The target was an integrating conjugative element protein from Steroidobacter agaridevorans.

Target sequence: MTACALAFEASARAAEIWVITDREHPMEMAPGVRLIELDAPARIKAELSSKLPSDPAQASLIAQQRLKRGGSELQERLATAYQGVIGAWSLGVTKVPAIVVDRRYVLYGETNIARALASVEDYRQRTQR

Starting minibinder: MSEENLSESEWERQFNEPDREAFERILLEALIDILLEQDDDEDNPENAGLTKEERREQLIEAFKREKKGEGLYYDPDSGDVEIEEIPNQ

The predicted pose of the binder on its target:
Amino acid sequence: MTACALAFEASARAAEIWVITDREHPMEMAPGVRLIELDAPARIKAELSSKLPSDPAQASLIAQQRLKRGGSELQERLATAYQGVIGAWSLGVTKVPAIVVDRRYVLYGETNIARALASVEDYRQRTQR
Amino acid sequence: MSEENLSESEWERQFNEPDREAFERILLEALIDILLEQDDDEDNPENAGLTKEERREQLIEAFKREKKGEGLYYDPDSGDVEIEEIPNQ
Repeated sequence: MTACALAFEASARAAEIWVITDREHPMEMAPGVRLIELDAPARIKAELSSKLPSDPAQASLIAQQRLKRGGSELQERLATAYQGVIGAWSLGVTKVPAIVVDRRYVLYGETNIARALASVEDYRQRTQR
Repeated sequence: MSEENLSESEWERQFNEPDREAFERILLEALIDILLEQDDDEDNPENAGLTKEERREQLIEAFKREKKGEGLYYDPDSGDVEIEEIPNQ
């Protein structure tokens, strides 16, 4: 374990990058980038709600049973999906696709991550002096 | 088509707006219970800043915003590259 190297790698990778989009607007991803799809909660709810009876109370009971029986994989997918939506809303993201750098800079109108990082660095130099 | 074979679209059409709202509220309560139980997977010092009730409120707010169809979804306005700086909290 190279603690100094790991700390340096964290500094070298200093950028935490989120791509916020939905399935109608796919983006090319890079390793280590967090993908947040704003429609993921709806898709998972649709899976839970498929082929349910017409009665809402019976439908809800069956959906609850599916969620519990889906185990940790389904529950983790759902938790991750809602955490992503909450995160995007907390950051004030208003449109997609968006690239968020370090939970501080939101870029719209850019889909290339390397260019987004360069744009953020240029912005920081202009505003940080 | 049996009830077990309805697609997502067919299921949604069976629930008119009054019934769908009741179903979504019941589902929200069930999901909150399950997700807060799963919160232990992320139970570290970062989560110690939020109580279970605070996280419950976050989930409820996310459901409300998703249901309203406002905010986070695609805005078709075209434009040049924009950078916004998020205020620190």

Every structure here was predicted, and every binding outcome was computed from those structures rather than measured.

## Round 1: Position 45

The binder swap Pro45Glu was predicted to be tolerated. Neither residue made steady contact with the target from this loop, and the starting design remained the parent sequence.

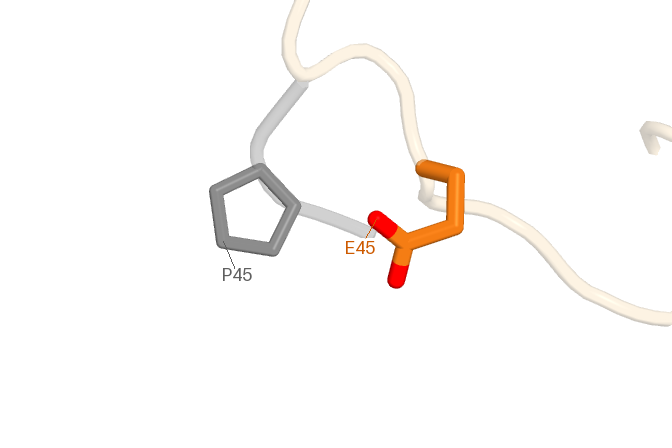
Pro45Glu, with the old side chain gray and the new one orange; target residues, blue in close-ups, are too distant to appear here. Each close-up shows one of several predicted models, with close polar atoms joined by dashes; the text counts only contacts that most of the models share.

## Round 2: Position 5

Asn5Gln left predicted binding about the same and was not kept. Neither amide engaged the target from this site in the binder's first helix.

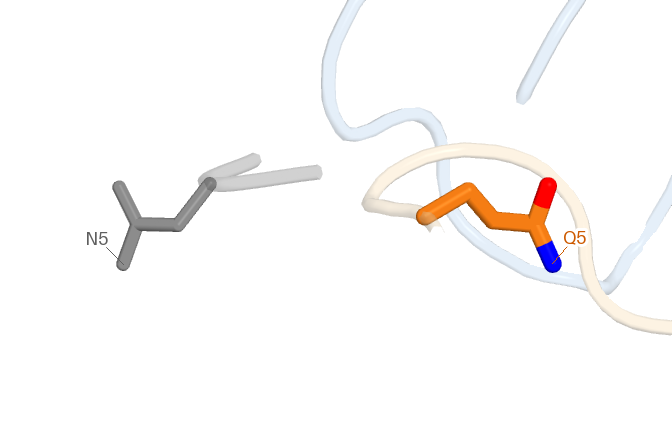
Asn5Gln, with no target residue near enough to draw.

## Round 3: Positions 19 and 58

Together, Asp19Glu and Gln58Leu were predicted to improve binding, and both entered the parent sequence. Binder Glu19 only grazed target Pro56, against which aspartate had packed. Leu58 kept glutamine's contact with target Ile86, plausibly offering a better hydrophobic match, although neither swap was tested alone.

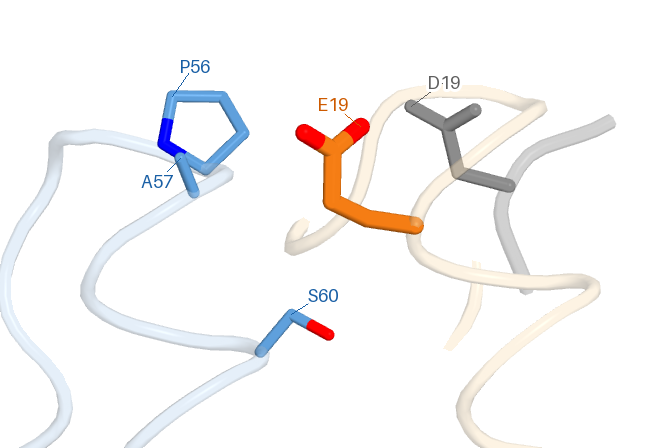
Asp19Glu beside target Pro56, Ala57 and Ser60.

## Round 4: Position 73

Tyr73Phe was predicted to impair binding and was dropped. The binder's loop tyrosine had rested against target Asp22 and Leu38, whereas phenylalanine merely brushed Leu38, Trp89 and Thr94. The missing hydroxyl may have helped seat the ring beside the polar aspartate.

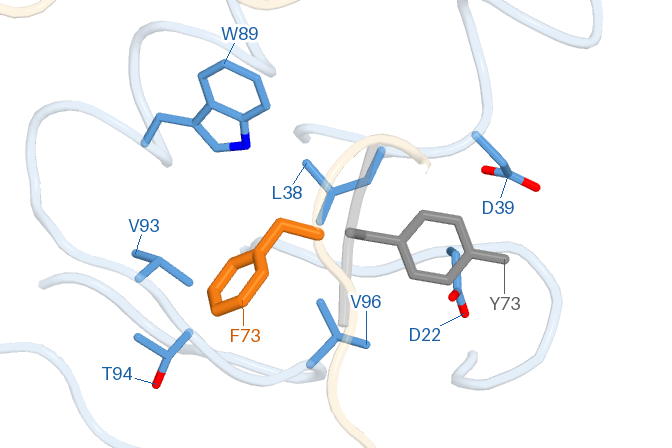
Tyr73Phe among target Asp22, Leu38, Trp89 and Thr94.

## Round 5: Positions 66 and 86

Glu66Leu with Ile86Tyr was predicted to be severely damaging, and neither was kept. Binder Glu66 had formed a salt bridge with target Lys45 and a hydrogen bond with Tyr82, which leucine's side chain cannot do. Binder Ile86 had packed against target Leu91, Arg103, Arg104 and Val106. The variant could not be placed reliably, so its contacts were unknown.

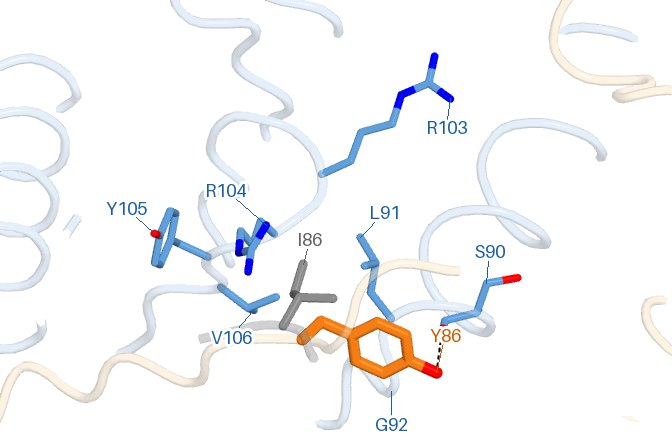
Ile86Tyr with target Leu91, Arg103, Arg104 and Val106.

## Round 6: Position 19

With Glu19Ala, the modelled interaction got stronger, and alanine joined the parent sequence. It packed against target Ser54, whereas glutamate had only skimmed Pro56. A small, uncharged side chain may have let the helix settle better, as binder Leu27 also gained contact with target Leu48.

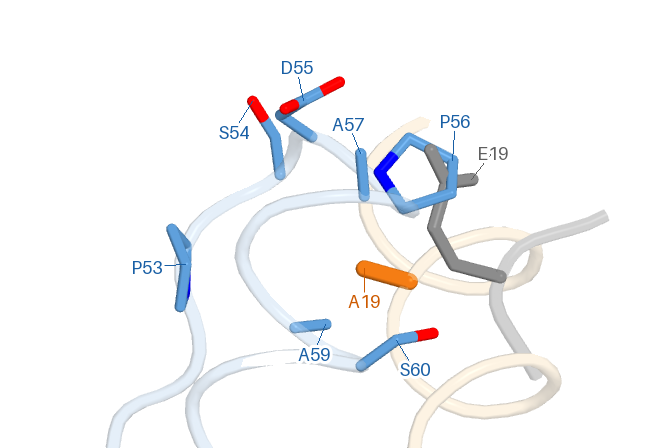
Glu19Ala near target Ser54 and Pro56.

## Round 7: Positions 24, 26, 45 and 86

Glu24Asp, Ile26Val, Pro45Ala and Ile86Val had a neutral predicted effect, leaving the parent sequence unchanged. The smaller residues preserved most contacts: binder Asp24 still paired with target Lys45, and Val26 still met target Ser60, Ala63 and Gln64. Binder Val86 lost target Val106 but kept its backbone hydrogen bond to Arg104.

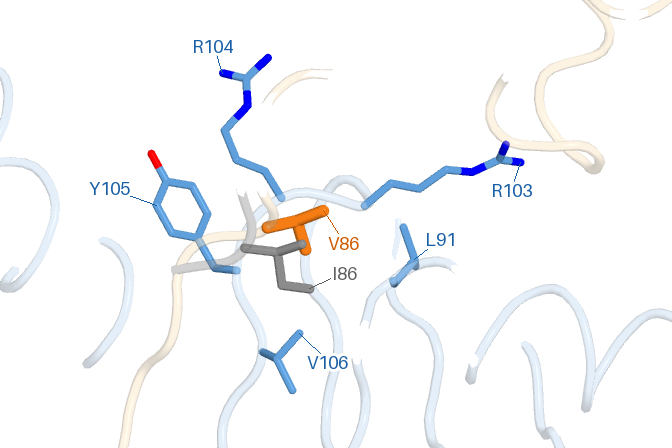
Ile86Val beside target Leu91, Arg104 and Val106.

## Round 8: Positions 48, 50, 58 and 59

The predicted effect of Ala48Arg, Leu50Ile, Leu58Ser and Leu59Phe was negative, and the set was discarded. Binder positions 50 and 58 lost their packing against target Ser90 and Ile86, respectively, and Arg48 found no steady partner. Binder Phe59 held target Ile86 but lost Tyr82. Poorer coverage of this target helix was a likely cause.

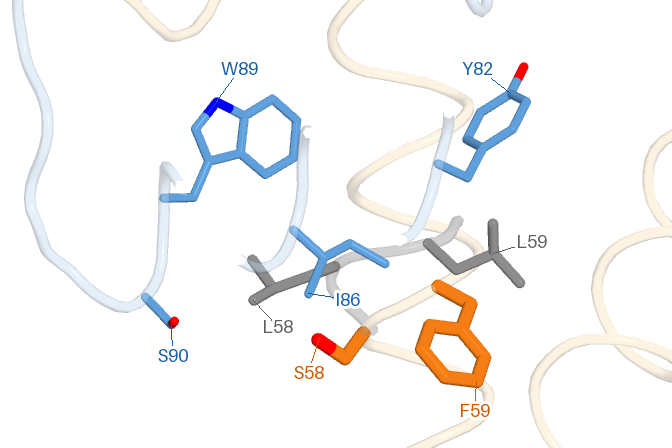
Leu58Ser and Leu59Phe with target Tyr82, Ile86, Trp89 and Ser90.

## Round 9: Positions 5, 12, 75 and 76

Asn5Met, Glu12Gln, Asp75Ile and Pro76Asp were jointly predicted to be advantageous, and all were carried forward. Positions 5 and 12 still lacked steady target contacts. Binder Ile75 reached target His25, where aspartate had found no partner. Binder Asp76 packed against target Lys95 and made a backbone hydrogen bond with Val96, replacing proline's faint contacts.

Unlike proline, aspartate has a backbone NH to donate, which may have helped the loop attach. The loop swaps therefore seemed the likelier contributors, though neither was isolated.

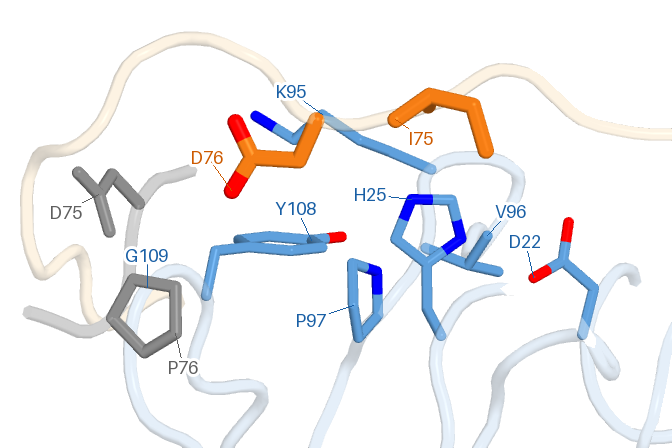
Asp75Ile and Pro76Asp near target His25, Lys95 and Val96.

## Round 10: Positions 19, 59, 72 and 84

Ala19Arg, Leu59Phe, Leu72Met and Glu84Arg made the modelled interaction much weaker and were rejected. Binder Met72 lost leucine's contact with target Pro41 and its backbone hydrogen bond to Trp89, while binder Arg84 lost packing against target Tyr108. Yet both arginines gained hydrogen bonds to the target backbone, so the contacts did not fully explain so large a decline.

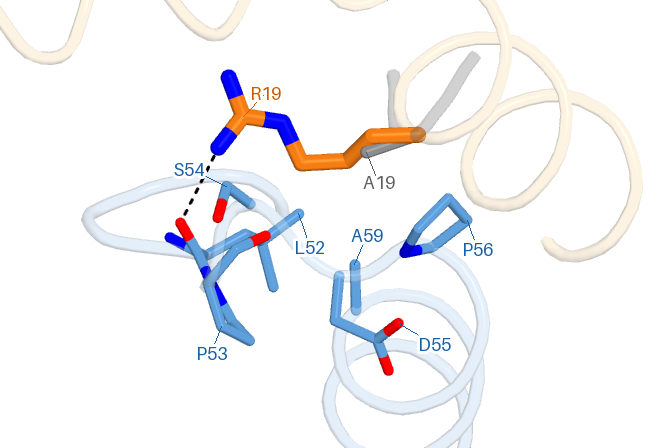
Ala19Arg beside target Leu52, Pro53 and Ala59.

## Round 11: Positions 7 and 86

Ser7Thr and Ile86Val were predicted to be tolerated but were not adopted. Position 7 had no steady partner either way. Binder Val86 gave up target Arg103 and Val106 but retained Leu91 and the backbone bond to Arg104, suggesting that a smaller branched residue sufficed.

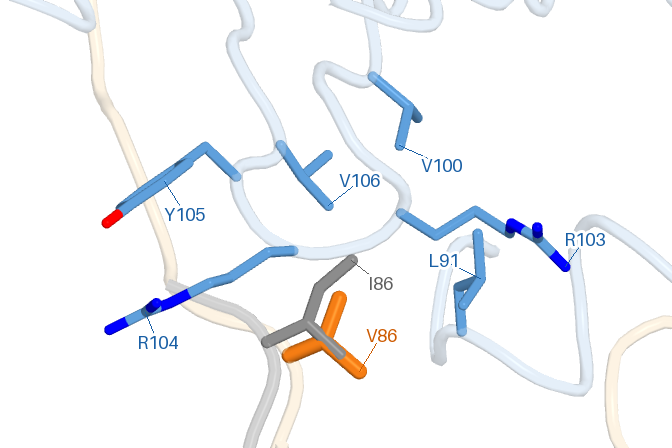
Ile86Val with target Leu91, Arg103, Arg104 and Val106.

## Round 12: Positions 73 and 81

Tyr73Phe combined with Val81Ile was predicted to impair binding, so the parent sequence stood. Binder Tyr73 had by now formed a hydrogen bond with target Asp22, which phenylalanine lost as it shifted toward Trp89 and Thr94. Binder Ile81 gained packing against target Gly109 and Glu110. As in round 4, the hydroxyl appeared to matter.

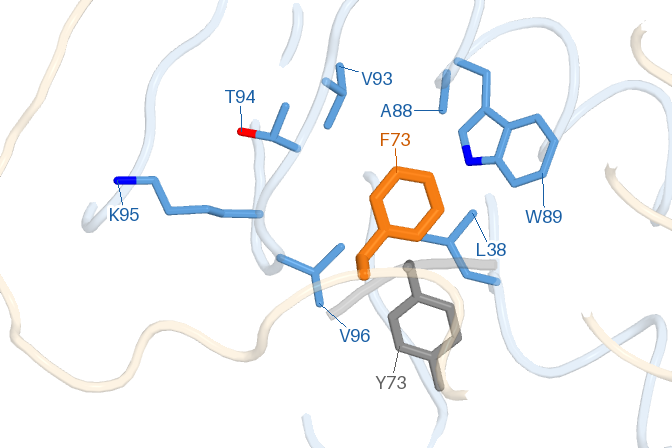
Tyr73Phe among target Leu38, Trp89, Thr94 and Val96.

## Round 13: Position 35

Leu35Val made little predicted difference and was set aside. Leucine had packed against target Ala79 and Gln83, which the shorter valine only grazed. Neighbouring binder Ile34 picked up target Ala79, perhaps compensating.

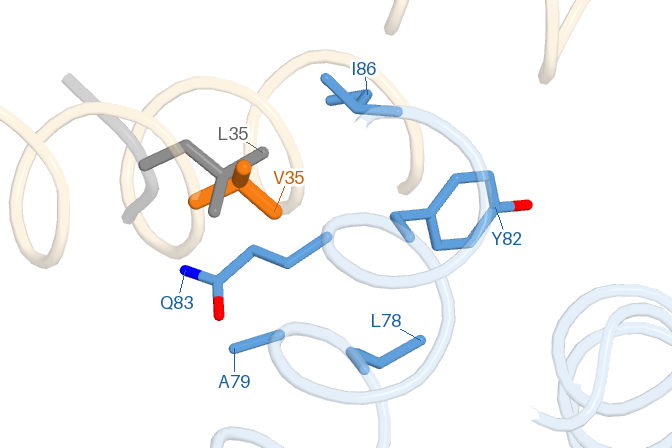
Leu35Val facing target Ala79, Tyr82 and Gln83.

## Round 14: Positions 24, 59, 63 and 73

For Glu24Tyr, Leu59Tyr, Phe63Ile and Tyr73Gln, the predicted effect was strongly negative, and none was retained. Target Lys45 lost its salt bridge to binder position 24 and its packing with position 63. Binder Tyr59 traded target Tyr82 for Ile86, and Gln73 left the site around target Asp22 for Lys95. Several losses probably added up.

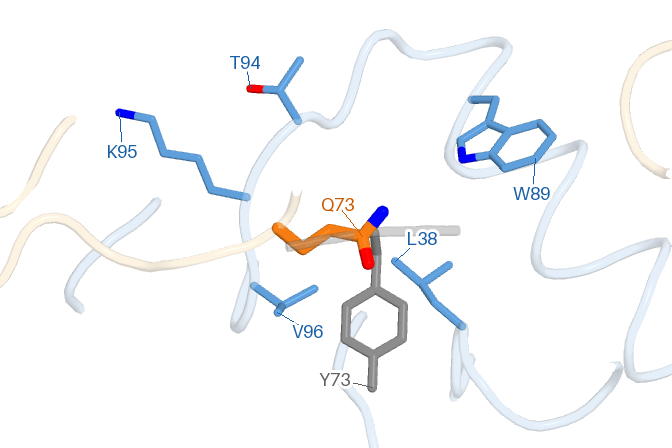
Tyr73Gln near target Leu38, Lys95 and Val96.

## Round 15: Positions 38, 48, 63 and 84

After Gln38Thr, Ala48Ile, Phe63Met and Glu84Ala, the modelled interaction got weaker, and the parent sequence was kept. Binder Thr38 stayed peripheral, Met63 lost target Lys45, and Ala84 lost target Tyr108. These losses may have outweighed the new packing of binder Ile48 against target Trp18 and Ile86.

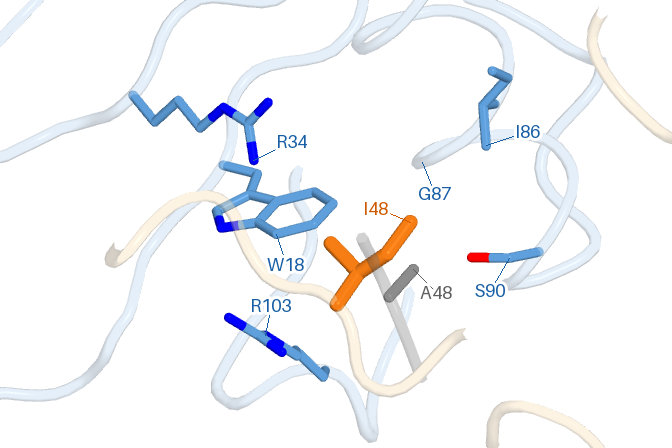
Ala48Ile with target Trp18, Ile86 and Arg103.

## Round 16: Positions 85 and 86

Glu85Val and Ile86Trp were predicted to be damaging and were left out. Valine removed the binder's salt bridge to target Arg104. Tryptophan reached target Ser90 and Gly92 but lost Arg103 and Val106. The missing charge, the added bulk or both could have been responsible.

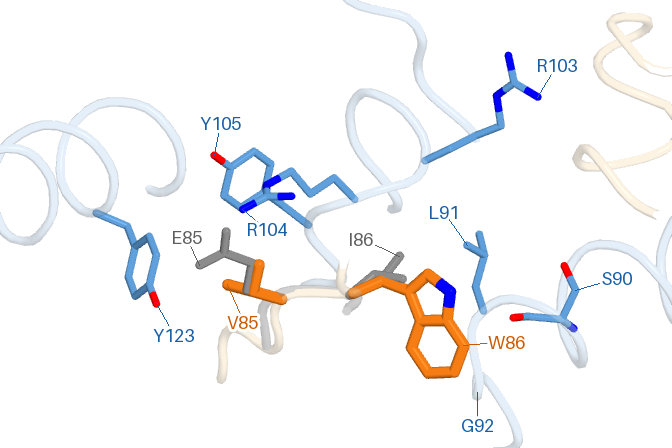
Glu85Val and Ile86Trp beside target Ser90, Leu91, Arg104 and Tyr123.

## Round 17: Positions 11 and 35

Trp11Leu with Leu35Val was predicted to be tolerated, without displacing the parent sequence. Position 11 had no steady target contact before or after. Binder Val35 again touched the target only lightly, while Ile34 gained target Ala79. Binder Glu66 lost its salt bridge to target Lys45 but gained a hydrogen bond to the Ala42 backbone.

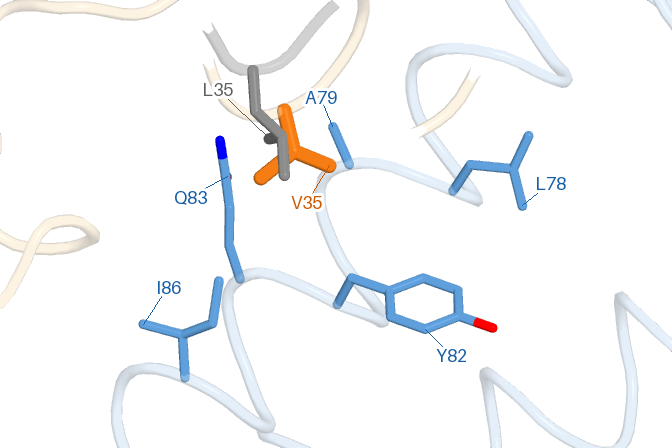
Leu35Val near target Leu78, Ala79 and Gln83.

## What the predictions favored

The best design came from round 9 and was predicted to bind far better than the start. It carried Asn5Met, Glu12Gln, Asp19Ala, Gln58Leu, Asp75Ile and Pro76Asp.

Final sequence: MSEEMLSESEWQRQFNEPAREAFERILLEALIDILLEQDDDEDNPENAGLTKEERRELLIEAFKREKKGEGLYYIDDSGDVEIEEIPNQ

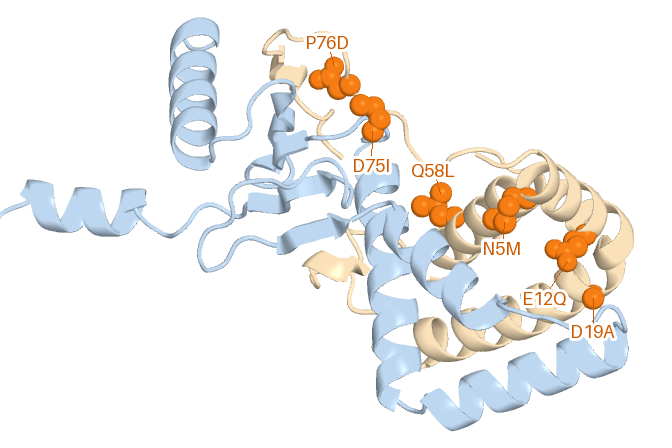
The final complex, with the target pale blue, the binder pale orange and side chains that differ from the start as orange spheres.

Against the target's helices, the predictions favored a hydrophobic binder face, including Phe23, Leu27, Leu31, Leu58, Leu59 and Phe63, with a small alanine at 19. Acidic binder residues at 24 and 66 complemented target Lys45.

In the binder's loop, they favored Leu72 against target Trp89, tyrosine at 73 beside target Asp22, and Ile75 with Asp76 along target His25, Lys95 and Val96. The binder's strand paired with the target backbone, while Glu82 and Glu85 met target Lys95 and Arg104. Isoleucine or valine suited binder position 86.

The clearest change to avoid was removing the hydroxyl of binder Tyr73. Predictions also disfavored aromatics at binder position 86, arginine at 19 or 84, serine at 58, loss of the ring at 63, and uncharged residues at 24, 66 or 85, although each of these was seen only alongside other swaps.